The starting design was a 64-residue minibinder modelled against phycocyanin alpha phycocyanobilin lyase from Cyanobacteriota, with its first and third helices lying across a largely helical surface of the target. All structures and effects on binding described here were computed, and none was measured.

Target sequence: MHSDRLFQLESMLRSGAINQRKAALDELAQTPAHIAIPLLQRLASDEDFLCRRFAVMGLGNHPTPASLQILKDLLEKEADNNVLSEIANSLFEFGDESVPVLQKLFERNHHWLTRQTIISILMEAHQDDVLLAVIREALQDETQTVKETAILALGTLLKGKLHQEALNILSELSQAQDWRDRWRTATALNLSSSPQAKEILAKLQQDENHYVVAAALEASLPHE

Starting binder sequence: DDDDGDEELRRRYEKRFRPLKIIYLIVFPEAKPFLDSIPDPYDGYLTAIQLVLEHEPEPEEYNR

Structure prediction before any mutation:
Amino acid sequence: MHSDRLFQLESMLRSGAINQRKAALDELAQTPAHIAIPLLQRLASDEDFLCRRFAVMGLGNHPTPASLQILKDLLEKEADNNVLSEIANSLFEFGDESVPVLQKLFERNHHWLTRQTIISILMEAHQDDVLLAVIREALQDETQTVKETAILALGTLLKGKLHQEALNILSELSQAQDWRDRWRTATALNLSSSPQAKEILAKLQQDENHYVVAAALEASLPHE
Amino acid sequence: DDDDGDEELRRRYEKRFRPLKIIYLIVFPEAKPFLDSIPDPYDGYLTAIQLVLEHEPEPEEYNR
């Protein structure tokens, strides 16, 4: 890649319209990592949060040890929640190595976008003990949508070694005062065929809130 | 047609779009059918990011 083109790509990412930034990221994704990563690292420190967000997105397209270290270093400096959630989403490309980093970010940052992004990533990470720990903390979050994301994530644990722990938490949530917690509990239980899950769903079919009743009835329908 | 590099890039964006889809299911459920209709997962991902930048969710609106 010619140095004139690299300058143009940097300018497009720094100040271009969304479609120009997209085109620059696409080209940098096809550029050798030892050329693209230094450019993206420089842009990840730009004063403009949108530039930083696209640079971090670009680092996710080069999942090398260098990109991982840069993303980890950025977590120590970044304060913008949109950029932090993008760092989390780029870390998704790094598999098991990213899980401890995501867990630490979840513990440190309480913004709903960052937390819901991390929970959603961890649902696919196949480290159920970490996911359960994050869920337990998220269930104490003041933001209702963070709690509801955690309740849906409990559903993914119903098929693994922590199924009994997930069922115990969902049983308690089925009796929560907030109907939205009971509503999402009914949805999460749809992922289990165990007799205990069916018993909880049967109780939720008698709920006072019609949204909870509807979710519990949908979960009990044969769907095969 | 030689879109092998494009196919890998699309696969990466499809993967990273999935967490945003869960966010929209809970926070902006009315936007999810529109986002699901976008054929290119990169365009879908960028659109989802733009919608988040332009909206701050209200808990009452999204928790019915």

Along the binder's first helix, Arg12, Arg16 and Arg18 faced the acidic target residues Glu93 and Glu124, while Pro19, Ile22, Ile23 and Ile26 formed a nonpolar stretch further on. The third helix placed Tyr42 and Asp43 beside target Lys22, and Tyr45 within hydrogen-bonding distance of target Glu86 and Asn89. Each variant carried one binder substitution and was made from, and compared with, the running best, which was initially the starting design.

R12E reversed the charge of Arg12, a first-helix residue that lay against target Pro63 and formed a salt bridge with target Glu93. The substitution was expected to reduce affinity sharply and was not kept. The variant could not be placed on the target with confidence, so its contacts were unknown. A likely cause was that glutamate turned the attraction to Glu93 into repulsion.

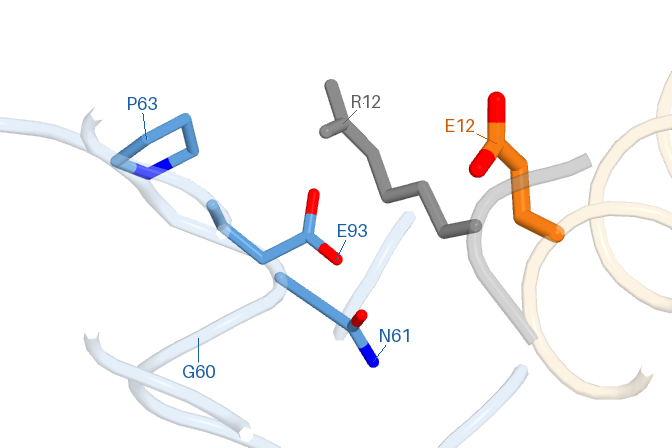
R12E is shown with target Gly60, Asn61, Pro63 and Glu93, with the old side chain in gray, the new one in orange and target residues in blue. The close-ups each come from a single predicted structure, whose polar contacts are dashed; only those that persist from model to model count as bonds in the text.

One turn along the same helix, K15L replaced a lysine that rested against target Phe92 and donated a hydrogen bond to its backbone. A large reduction in affinity was expected, and Lys15 stayed. No reliable binding arrangement emerged. The leucine side chain cannot donate that bond, and its shorter, branched shape may also have fitted poorly beside Phe92.

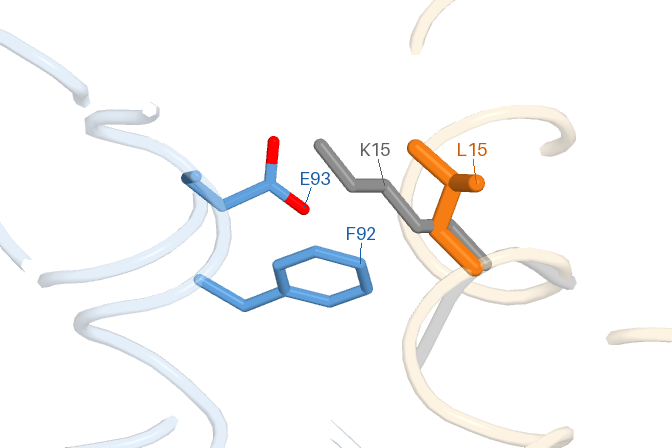
K15L is shown beside target Phe92 and Glu93.

R18N put a short, neutral amide in place of the first-helix arginine that formed a salt bridge with target Glu124. This variant was expected to reduce affinity and was set aside. Asn18 only grazed Glu124, which suggested that the position benefited from the reach and positive charge of arginine.

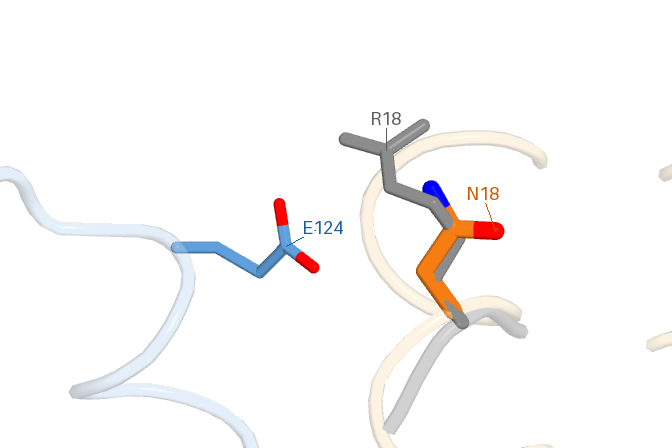
R18N is shown with target Glu124.

L9Y introduced an aromatic ring early in the first helix, where Leu9 touched target Asp26, Ala29 and Asn61. Affinity was expected to remain about the same, and leucine was retained. Tyr9 made only glancing contact with target Lys22 and Asp26. Elsewhere, binder Asp40 gained a salt bridge to target Lys22, while the backbone of binder Gly5 lost its hydrogen bond to target Gln30. Such gains and losses may have offset one another.

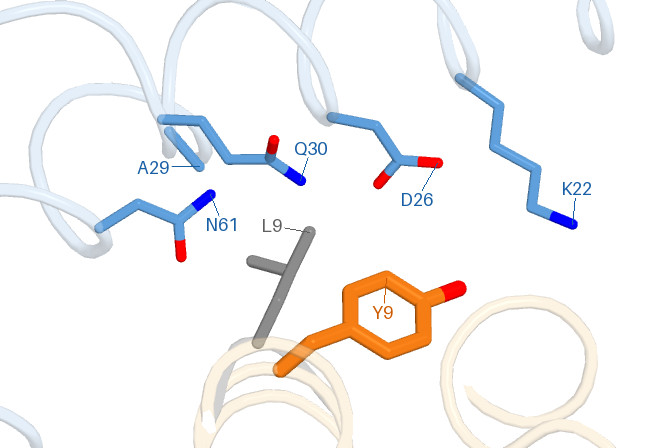
L9Y is shown among target Lys22, Asp26, Ala29, Gln30 and Asn61.

K15M exchanged Lys15, with its packing and hydrogen bond at target Phe92, for an unbranched but uncharged side chain. It was expected to reduce affinity, though less severely than K15L, and the starting design remained the running best. Met15 lay against target Phe92 and Glu93 but made no hydrogen bond there. Together, the two variants suggested that a flexible chain preserved part of the fit, while the lysine amino group supplied something neither nonpolar residue could.

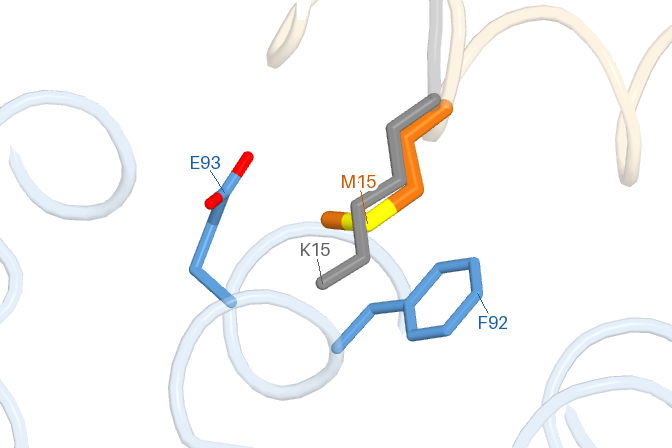
K15M is shown beside target Phe92 and Glu93.

I22M lengthened a nonpolar side chain of the first helix that contacted target Ser120 and Met123. The substitution was expected to enhance affinity, and this variant became the running best. Met22 kept those neighbours and extended to target Thr149 and Leu152, the latter no longer touched by binder Ile26. Its length and flexibility probably let it span adjacent target helices. New hydrogen bonds from binder Tyr13 to target Asp26, and between the Ile26 backbone and target Arg184, may also have contributed.

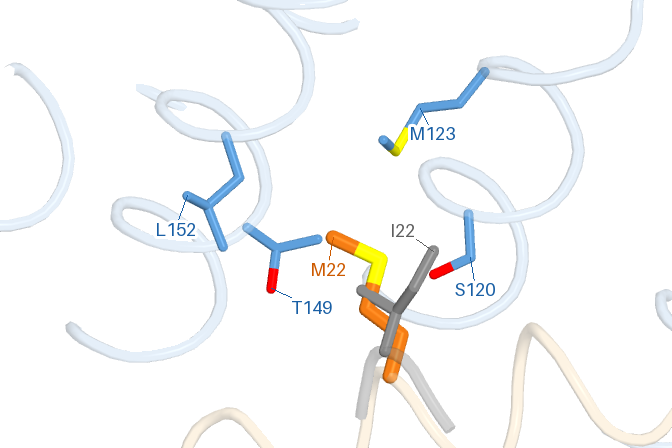
I22M is shown with target Ser120, Met123, Thr149 and Leu152.

On the I22M background, E56D shortened an acidic residue of the third helix that had no persistent contact with the target. No appreciable change in affinity was expected, so Glu56 was kept. Asp56 likewise found no consistent partner, as suited a charge-preserving change away from the main contacts.

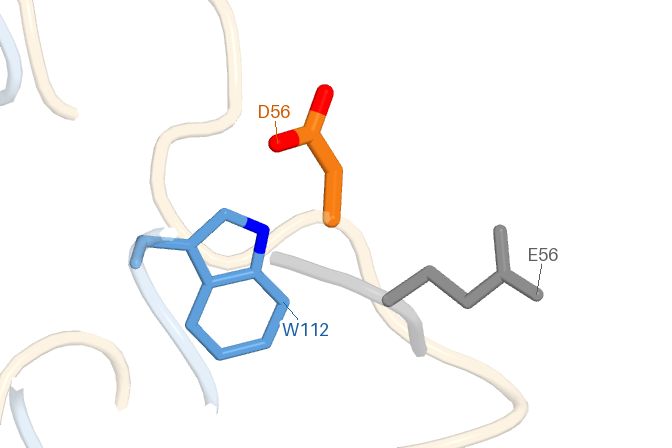
E56D is shown with target Trp112.

R16S removed most of a first-helix side chain that formed a salt bridge with target Glu93, hydrogen-bonded to target Asn61 and the Met57 backbone, and lay against target Gly60 and Asn89. This change was expected to reduce affinity greatly and was not carried forward. The modelling gave no dependable placement of the binder. Serine was presumably too short to sustain that network, and it offered no charge to complement Glu93.

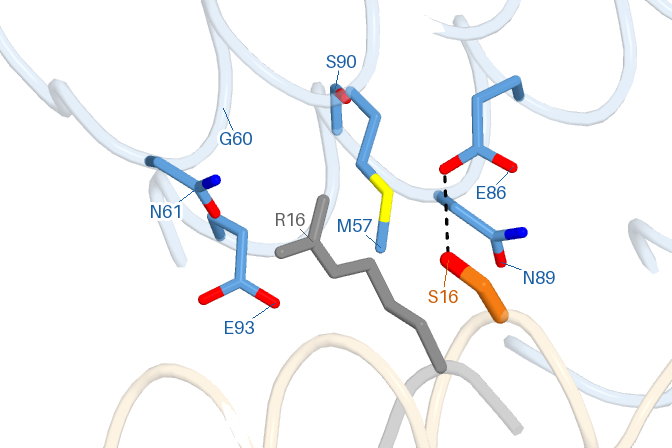
R16S is shown among target Met57, Gly60, Asn61, Glu86, Asn89, Ser90 and Glu93.

Near the binder's C terminus, N63S replaced an asparagine that hydrogen-bonded to target Arg180 in the running best. Expected affinity was essentially unchanged, and Asn63 remained. Ser63 only brushed target Trp179 and Arg180, but the backbone of binder Pro59 now bonded to Arg180, and binder Glu56 met target Trp112. These adjustments may have compensated for the lost bond.

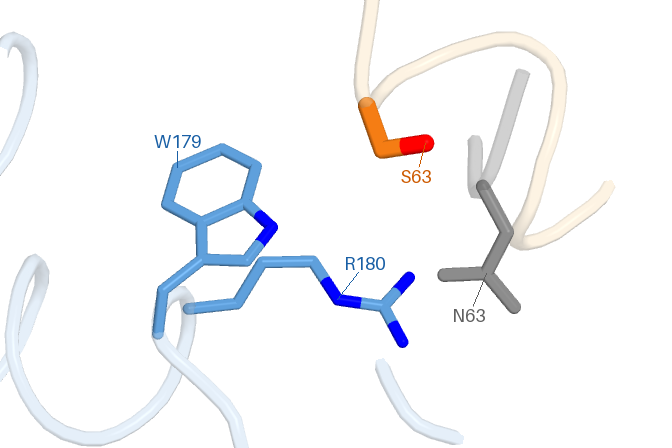
N63S is shown with target Trp179 and Arg180, with the previous binder superimposed on the new pose.

At the opposite end of the chain, D2S removed the charge of Asp2, which did not consistently touch the target. The variant was expected to bind about as well as the running best and was not adopted. Ser2 also stayed out of the interface. The distant hydrogen bond between binder Asn63 and target Arg180 disappeared, a change that local contacts did not explain.

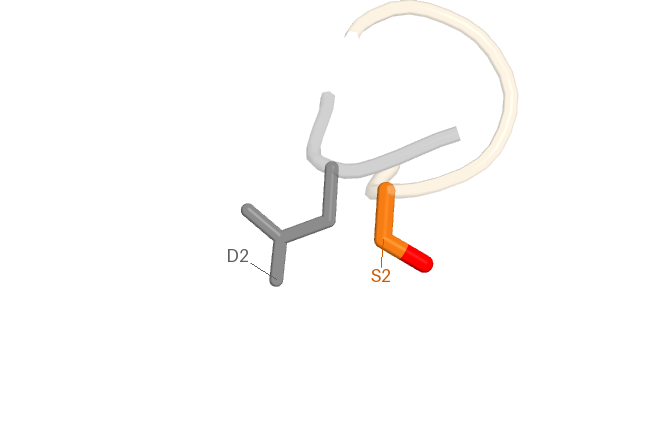
D2S is shown alone, with no target residue near enough to be drawn.

P19R placed a long, basic side chain within the first helix, where Pro19 sat against target Phe92, Ser120 and Ile121. An enhancement of affinity was expected, and I22M+P19R became the running best. Arg19 stayed against Ser120 and Ile121 while adding a hydrogen bond to target Asn89 and a salt bridge to target Glu124. Binder Arg16 also gained a salt bridge to target Glu86 and a hydrogen bond to target Ser90, although some contacts nearer the binder's N terminus were lost. The benefit plausibly came from better pairing with this acidic surface, and perhaps from removing a proline, which interrupts helical hydrogen bonding.

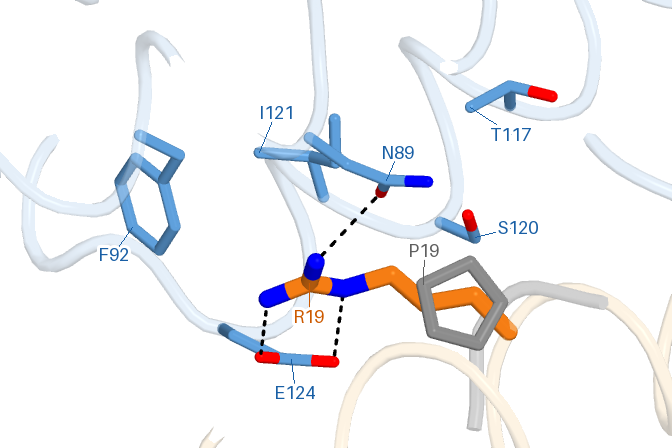
P19R is shown among target Asn89, Phe92, Thr117, Ser120, Ile121 and Glu124.

P59I replaced a proline late in the third helix that contacted target Trp112 and Thr143. It was expected to enhance affinity, making I22M+P19R+P59I the running best. Ile59 itself touched only Trp112, but its neighbours rearranged. Binder Glu60 gained a hydrogen bond to Trp112, and binder Asn63 gave up its bond to target Arg180 to meet Thr143 and bond to the backbone of target Gln144. The advantage may therefore have come from reseating the C-terminal segment as much as from the isoleucine side chain.

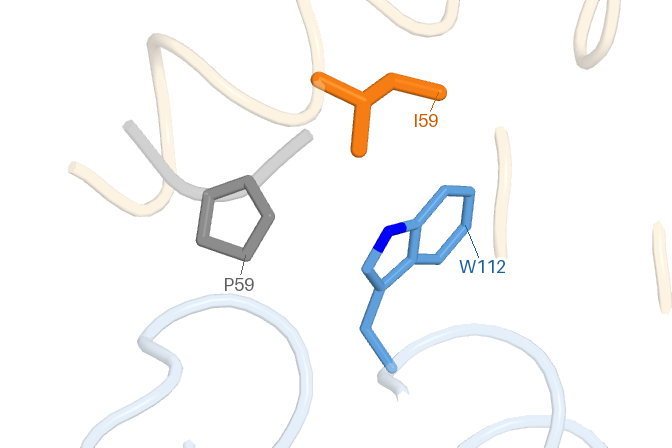
P59I is shown with target Trp112, with the previous binder superimposed on the new pose.

I23L moved the branch point of a first-helix side chain surrounded by target Trp112, Leu113, Gln116 and Thr117. Little change in affinity was expected, and Ile23 was retained. Leu23 lost contact with Thr117 but kept the other neighbours, suggesting that this patch accepted either shape of a similarly sized aliphatic residue.

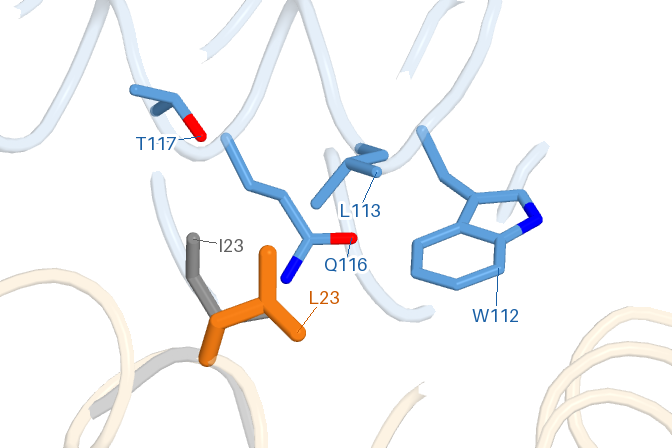
I23L is shown with target Trp112, Leu113, Gln116 and Thr117.

L53I made the converse exchange in the third helix, at a leucine resting on target Phe49. It left expected affinity about where it had been, and the running best stood. Ile53 also lay against Phe49, so the two isomers appeared to offer the ring a comparable nonpolar surface.

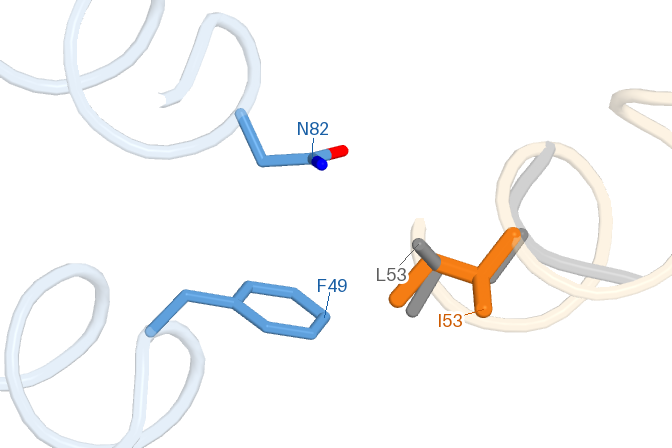
L53I is shown beside target Phe49 and Asn82.

Y42R replaced a third-helix tyrosine that lay along target Lys22 and Asp26 and hydrogen-bonded to the Lys22 backbone. The substitution was expected neither to enhance nor to reduce affinity appreciably, and it was not kept. Arg42 scarcely engaged either residue and formed no salt bridge with Asp26, despite its complementary charge. Contacts around binder Arg12 and Arg16 shifted with both gains and losses, but did not clearly explain why losing the tyrosine cost so little.

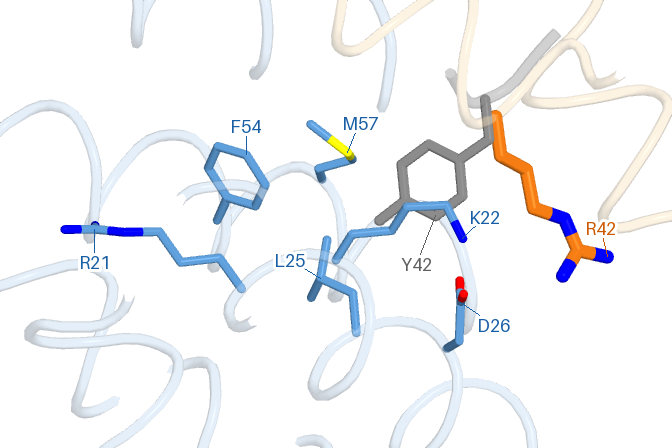
Y42R is shown among target Arg21, Lys22, Leu25, Asp26, Phe54 and Met57.

L53H put a polar ring in place of the leucine next to target Phe49. Affinity was expected to be similar, and Leu53 stayed. His53 made no lasting contact with the target. Because isoleucine had kept the Phe49 contact and histidine lost it with the same outcome, that contact probably contributed little.

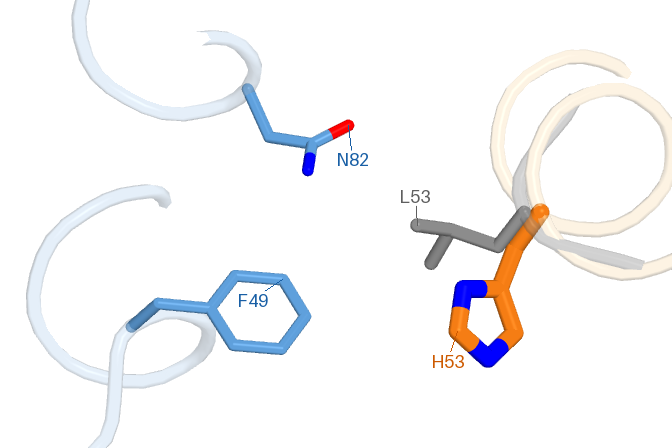
L53H is shown beside target Phe49 and Asn82.

Y62A truncated a tyrosine near the binder's C terminus that touched target Gln144, Thr145, Glu148 and Arg180, bonding to Glu148 through its side chain and to Arg180 through its backbone. Expected affinity hardly moved, and the running best was unchanged. Ala62 kept only marginal contact with Gln144 and Arg180. New packing of binder Ile26 against target Thr149 and binder Glu60 against target Trp112 may have compensated, or the tyrosine may have mattered less than its extensive contacts implied.

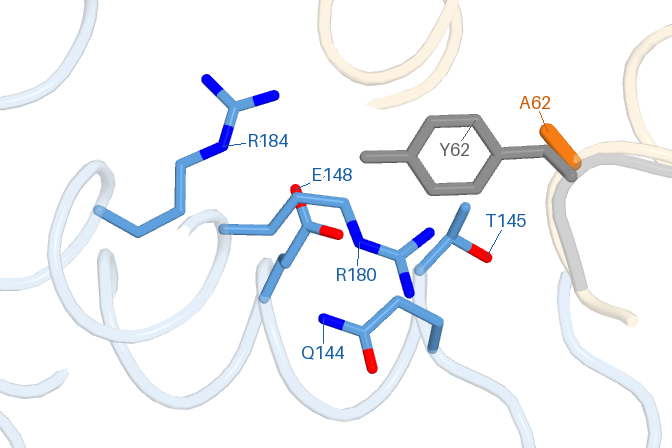
Y62A is shown with target Gln144, Thr145, Glu148, Arg180 and Arg184.

I49T introduced a smaller, hydroxyl-bearing residue in the third helix, where Ile49 leaned against target Arg53. The expected effect on affinity was negligible, and the substitution was not adopted. Thr49 maintained the contact, possibly because threonine shares the beta branching of isoleucine and is compatible with a polar neighbour.

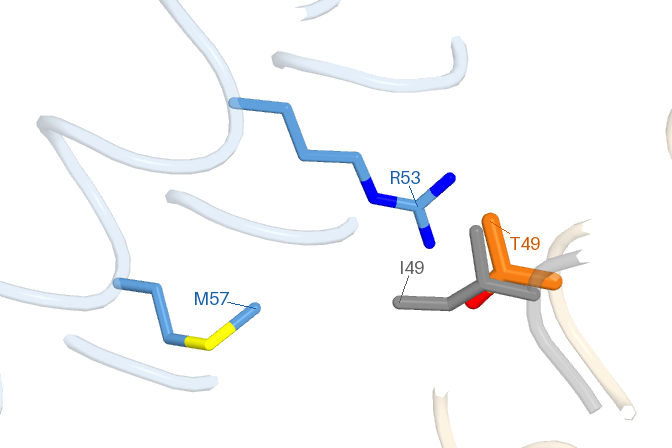
I49T is shown with target Arg53 and Met57.

The best design overall was P19R+I22M+P59I. Together these substitutions were expected to enhance affinity greatly over the starting design, and the interface was predicted with confidence.

Final binder sequence: DDDDGDEELRRRYEKRFRRLKMIYLIVFPEAKPFLDSIPDPYDGYLTAIQLVLEHEPEIEEYNR

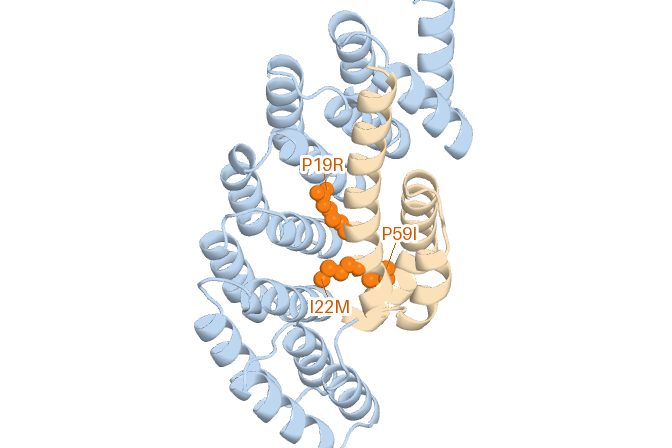
The whole final complex is shown with the target in pale blue, the binder in pale orange and the side chains that differ from the starting design as orange spheres.

The predictions favored a binder whose first helix presented long, basic side chains to target Glu86, Glu93 and Glu124. Arginine was preferred at binder positions 12, 16, 18 and 19. Lysine was preferred at position 15 in the starting design, although it was not among the contacts of the final model. Beside this charged region, the predictions favored methionine at position 22, reaching target Met123 and Leu152, and accepted either isoleucine or leucine at position 23. Isoleucine was preferred to proline at position 59, next to target Trp112.

The third helix was otherwise tolerant where it was varied, at binder positions 42, 49, 53, 56, 62 and 63, even when hydrogen bonds or packing were lost. Binder Asp43 paired with target Lys22, Tyr45 bonded to target Arg53, Glu86 and Asn89, and Leu46 lay against target Ile18 and Phe54, but these were never substituted, so their importance remained untested. The predictions argued against an acidic residue at binder position 12, nonpolar replacements at 15, short neutral side chains at 16 or 18, and proline at the helical positions 19 and 59.